# Fitting a minibinder to a sigma-70 region 2 protein

The chemical problem at this site is to cover nonpolar helical surface while accommodating the charged side chains and exposed loop backbone around it. The target is an RNA polymerase sigma-70 region 2 domain-containing protein from Leifsonia, and the binder is an 88-residue helical miniprotein. All structures and binding effects here are computed, and none is measured.

Target sequence: MLSIITSITRLDQLTDEQLIQLTREGDDRAFGEIWRRHAAVGASIARRITTRIDAADLVSEAFARMLQAVRNGAGPKTAVRSYLATTLRSVAASWGRSLHPTVDIDEAPEVGFTDDRFDALDERDRHEAAVAAFKSLPERWQRALWYSEVEGRSNAEIGELLHIKTTAAAMLASRARAGLRKAWYAGEAA

Starting binder: MSLKELYKSYWENFKEANDGSLEEFFYSFKQALKKMQKLLKNAKSPEEKERIRREIERFREEYRKILKKKSGNPDPIIAVFVKFVLSR

Each mutant carries swaps in the binder and is compared with the reference, the best design so far.

## 1. I78K

Ile78, on binder helix 4, rests against target Val131, Phe134 and Trp146. Lysine here is predicted to weaken binding, and the swap is dropped. No reliable complex emerges, probably because burying a charge in this nonpolar patch is costly.

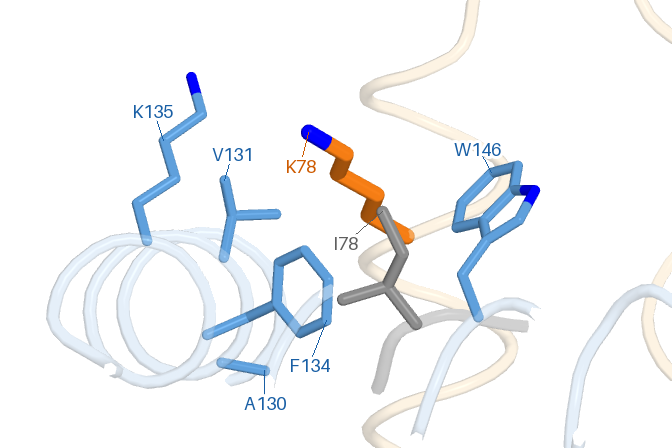
I78K near target Val131, Phe134 and Trp146, with the old side chain gray, the new one orange and target residues blue. Throughout, dashed lines are the polar contacts of just the one model drawn; some don't hold up in repeat predictions, and the text doesn't count them.

## 2. L67Y

Leu67, on binder helix 3, touches target Val150. The tyrosine mutant performs about the same in silico, so the reference stands. The ring also reaches Val150 and seems an adequate substitute, although the binder shifts and its Lys30 and Arg64 lose some packing.

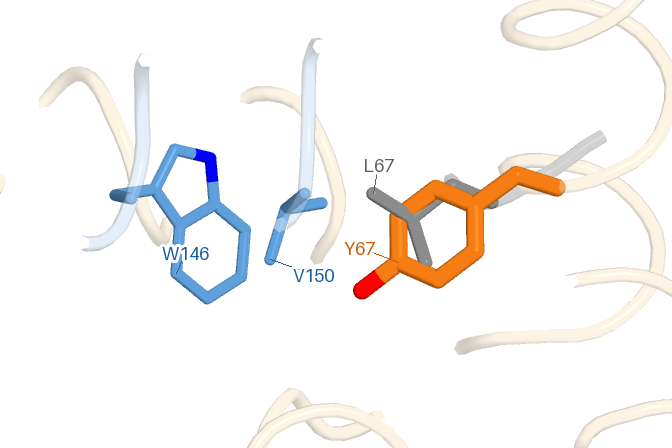
L67Y beside target Trp146 and Val150, with the old binder laid onto the new pose.

## 3. F26P/A79L/L86V

Binder Phe26, on helix 2, meets target Val150. On helix 4, Ala79 meets target His127, and Leu86 meets target Arg181 and Trp184. The combination is computed to be unfavorable and is discarded. Its placement is uncertain. Proline may disrupt helix 2, but no swap can be blamed individually.

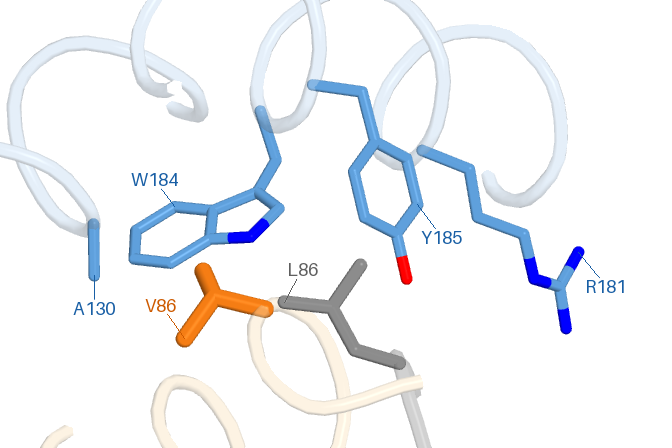
L86V laid onto the earlier pose, near target Arg181 and Trp184.

## 4. R60L

Arg60, on binder helix 3, hydrogen-bonds to the backbone of target Gly152 and lies against target Ser154. This mutant is expected to be a much weaker binder and is rejected. It finds no dependable pose. Losing the hydrogen bond may be costly in this background, or leucine itself may fit poorly.

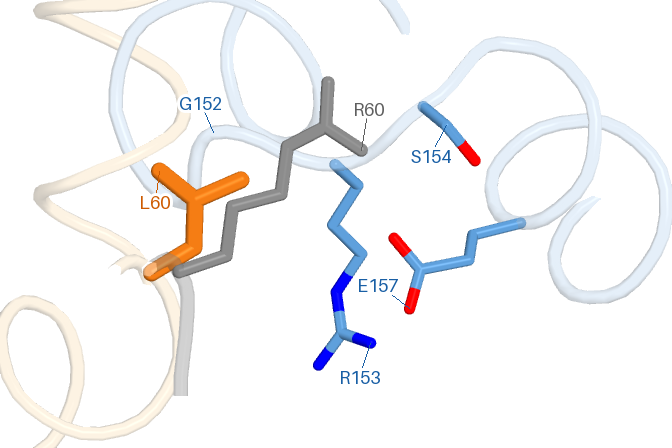
R60L laid onto the earlier pose, near target Gly152 and Ser154.

## 5. Y27E

Tyr27, on binder helix 2, has no persistent target contact. Predicted binding is essentially unchanged with glutamate, and the reference stays. The pose moves, but Glu27 finds no steady partner either, which may explain why the charge is tolerated.

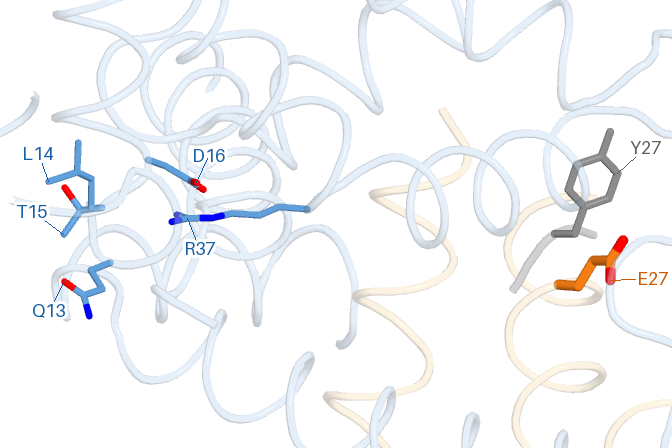
Y27E with target Gln13, Asp16 and Arg37.

## 6. Y27M/R60L

These swaps replace the unengaged binder Tyr27 along with Arg60, the partner of target Gly152 and Ser154. The pair underperforms badly in silico and is set aside. No trustworthy pose results. R60L alone behaves similarly, so it is the likely cause, with no evident rescue by methionine.

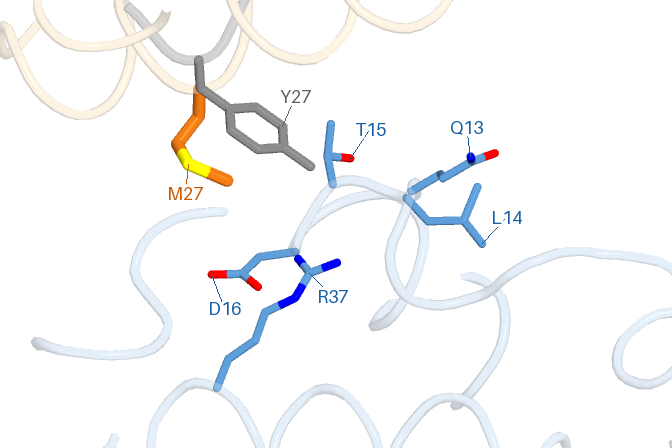
Y27M laid onto the earlier pose, with target Gln13, Asp16 and Arg37.

## 7. K83E

Lys83, on binder helix 4, only grazes target Glu123. Reversing its charge is computed to be roughly neutral, leaving the reference in place. In a shifted pose, Glu83 just brushes target Arg81, and binder Lys30 loses its packing against target Glu149. Position 83 appears peripheral.

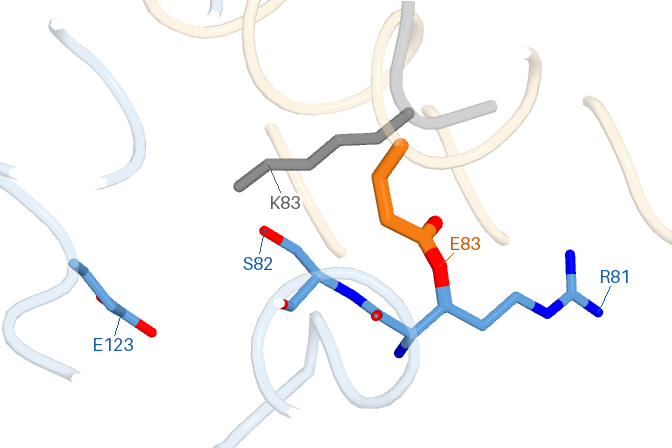
K83E with target Arg81 and Glu123.

## 8. V82F

Val82, on binder helix 4, sits against target Ala130 and Leu180. Phenylalanine is predicted to weaken binding and is not kept. The ring retains both partners and adds target Phe134, but the binder moves, and its Phe81 and Lys30 lose packing against target Trp146 and Glu149, respectively. The extra bulk probably crowds the interface.

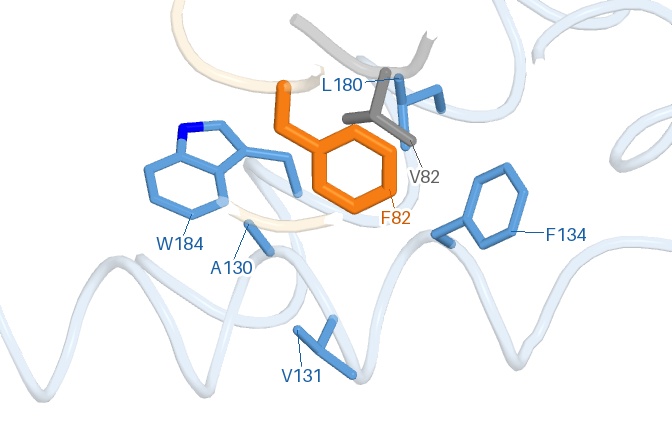
V82F among target Ala130, Phe134 and Leu180.

## 9. F81L

Phe81, on binder helix 4, is surrounded by target Phe134, Leu145, Trp146, Glu149 and Val150. The leucine mutant outperforms the reference in silico and replaces it. Leu81 keeps all these partners except Trp146, and binder Glu57 gains a salt bridge to target Arg153. A smaller nonpolar side chain may let the binder settle into a better orientation.

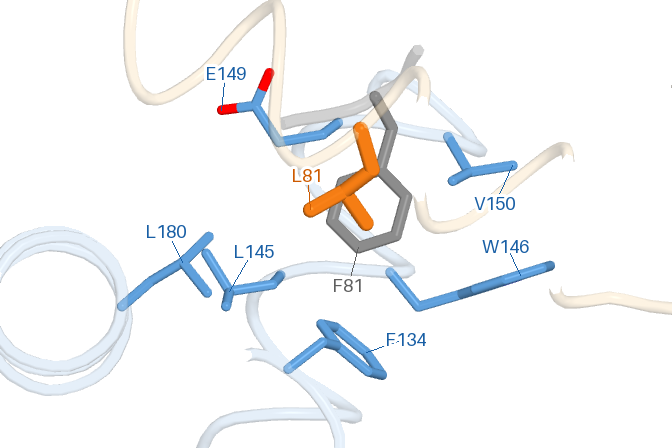
F81L among target Phe134, Leu145 and Val150, with the old binder laid onto the new pose.

## 10. L67A

In the new reference, binder Leu67 only skims target Val150. Shortening it is computed to be unfavorable, so leucine stays. Ala67 makes no lasting contact. Binder Gln37 gains a hydrogen bond to the backbone of target Gly152, but binder Leu33 leaves that glycine, and binder Tyr63 loses its hydrogen bond to the Val150 backbone. Since tyrosine is tolerated at position 67, bulk there may support neighboring contacts.

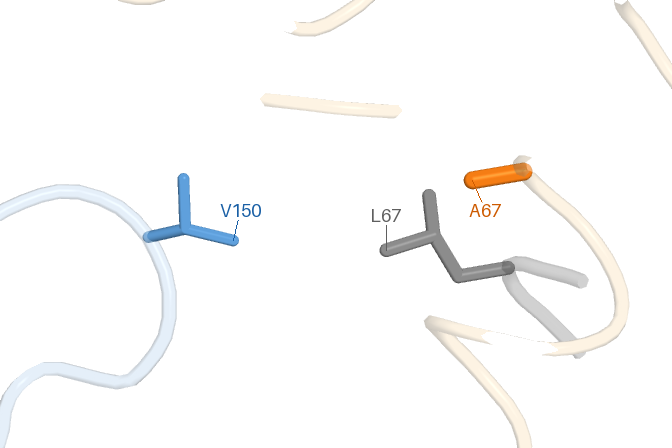
L67A beside target Val150.

## 11. R60I/A79Y

Binder Arg60 now hydrogen-bonds to target Gly152, forms a salt bridge with target Glu157 and lies against the like-charged target Arg153. Binder Ala79 touches target His127. The double mutant is expected to be a stronger binder and becomes the reference.

Ile60 has no steady partner, while Tyr79 spreads across target Phe118, Arg126 and His127. As the pose shifts, binder Tyr63 and Arg64 gain contacts around target Glu151, and binder Phe29, Leu33 and Glu57 lose contacts nearby. The added aromatic surface and relief of charge repulsion may offset the lost arginine bonds, but neither swap is tested alone.

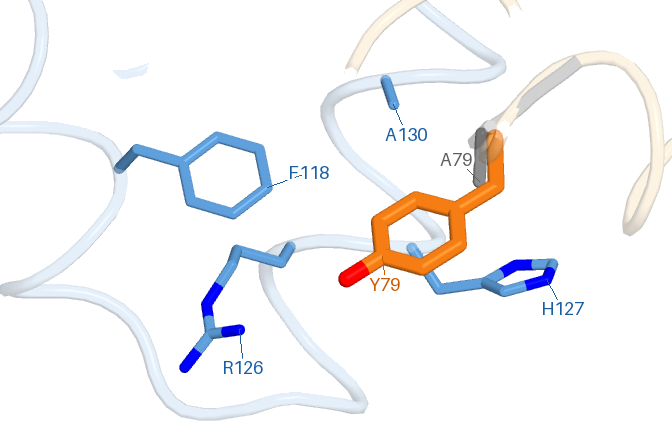
A79Y with target Phe118, Arg126 and His127.

## 12. I78L

Binder Ile78 currently contacts target Val131 and Phe134. Its isomer leucine is predicted to weaken binding sharply and is rejected. Leu78 keeps both partners and adds target Trp146 in a shifted pose, so the contacts do not explain the loss. The branching of isoleucine may simply fit better.

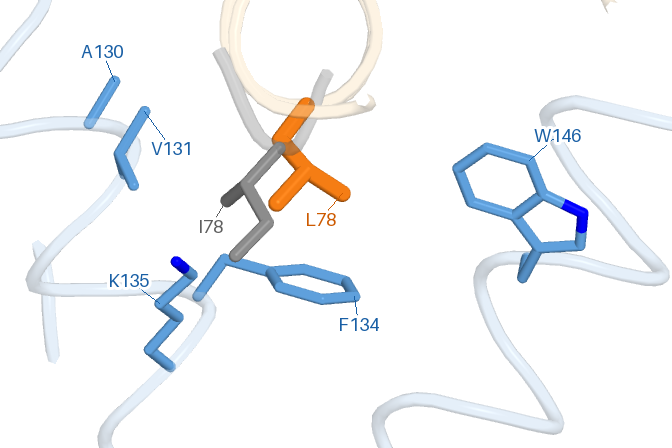
I78L among target Val131, Phe134 and Trp146.

## 13. F29H/L33M/Q37H

On binder helix 2, Phe29 lightly touches target Gly152, while Leu33 and Gln37 lack steady partners. Together the swaps are computed to be favorable, and all three enter the reference.

His29 hydrogen-bonds to the backbone of target Glu151, and Met33 covers target Gly152. His37 lies against target Arg153 and Ser154 and hydrogen-bonds to target Glu157. Binder Glu57 regains its salt bridge, though it now sits near the like-charged Glu157. Binder Ile60 reaches Glu151, while binder Tyr63 and Arg64 give up their recent gains. Helix 2 seems to complement the polar loop better, with the credit belonging to the set.

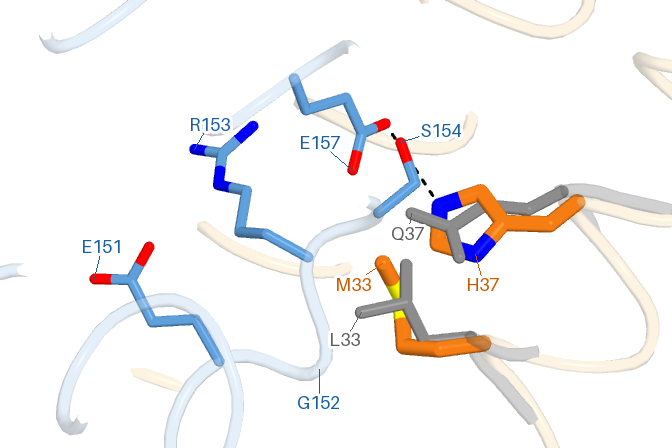
Q37H and L33M near target Gly152, Arg153 and Glu157, with the old binder laid onto the new pose.

## 14. F26M

Binder Phe26 leans on target Val150. Methionine is predicted to strengthen binding and is carried forward. Met26 keeps that contact, and binder Tyr79 gains a hydrogen bond to target Arg126. A flexible chain may fit the valine more closely, though the local contacts show no clear cause.

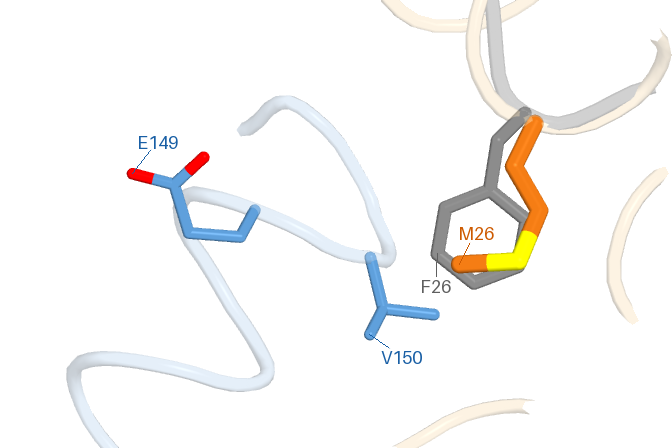
F26M beside target Glu149 and Val150.

## 15. L6R/P74T

Leu6, on binder helix 1, has no regular target partner, and Pro74, on helix 4, just reaches target Trp146. The mutant roughly matches the reference in silico and is not adopted. Arg6 remains unengaged, while Thr74 rests more fully against Trp146 with no apparent net benefit.

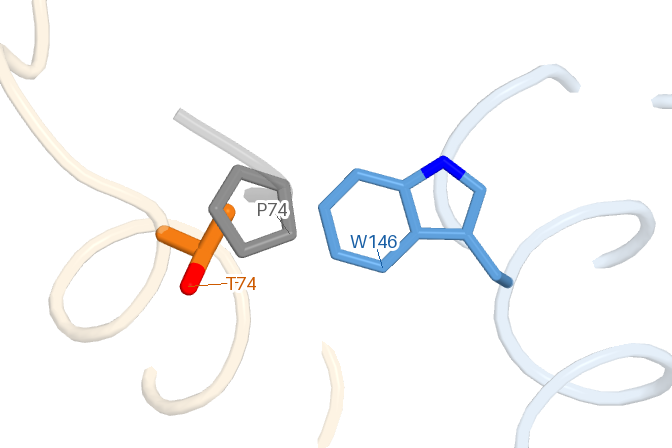
P74T beside target Trp146.

## 16. R88Q

Arg88, at the binder's C-terminus, forms a salt bridge with target Glu149 near the like-charged target Arg177. With glutamine, the design is expected to be a far weaker binder, so arginine stays. The pose shifts, and Gln88 makes only glancing contact with target Val111, Glu149, Arg177 and Arg181. The salt bridge probably outweighs the nearby repulsion.

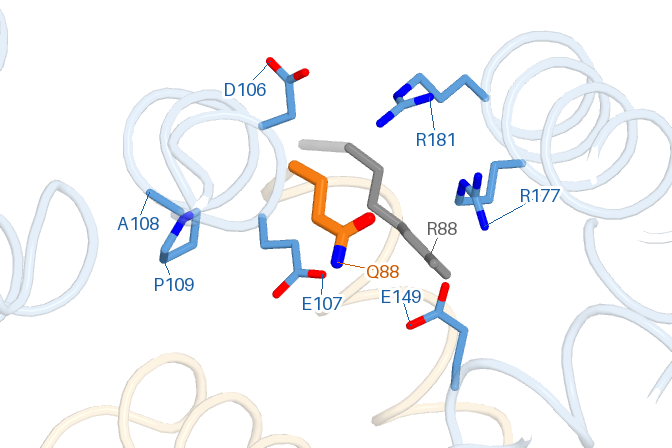
R88Q near target Glu149, Arg177 and Arg181, with the old binder laid onto the new pose.

## The resulting design

The overall best is mutant 14, which carries F26M/F29H/L33M/Q37H/R60I/A79Y/F81L. It far outperforms the starting binder in silico, and its interface is modelled with confidence.

Final binder: MSLKELYKSYWENFKEANDGSLEEFMYSHKQAMKKMHKLLKNAKSPEEKERIRREIERFIEEYRKILKKKSGNPDPIIYVLVKFVLSR

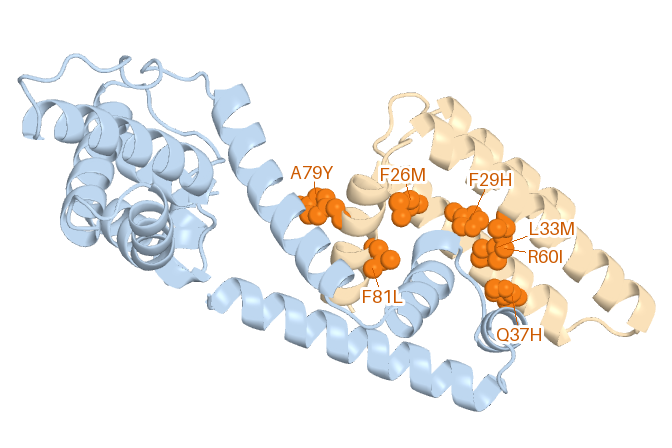
The final complex, with the target pale blue, the binder pale orange and side chains that differ from the start as orange spheres.

## What this target wants

The predictions favor a helix 4 core of medium-sized aliphatic side chains. Binder Ile78, Leu81 and Val82 cover the target surface around Val131, Phe134 and Leu180, and shape appears to matter more than added contact. A larger residue fits at position 79, where tyrosine, introduced alongside Ile60, ends up hydrogen-bonding to target Glu123 and Arg126.

Around target Val150 and the adjoining loop, the models favor binder Met26, a bulky residue at 67, and the His29, Met33 and His37 set, which combines packing with hydrogen bonds. They also favor keeping the positive charge of binder Arg88 opposite target Glu149. Binder positions 6, 27, 74 and 83 tolerate the neutral-outcome swaps above without gain.

The predictions argue against lysine or leucine at binder position 78, phenylalanine at 82, alanine at 67, leucine at 60 in the starting background, and glutamine in place of the terminal arginine.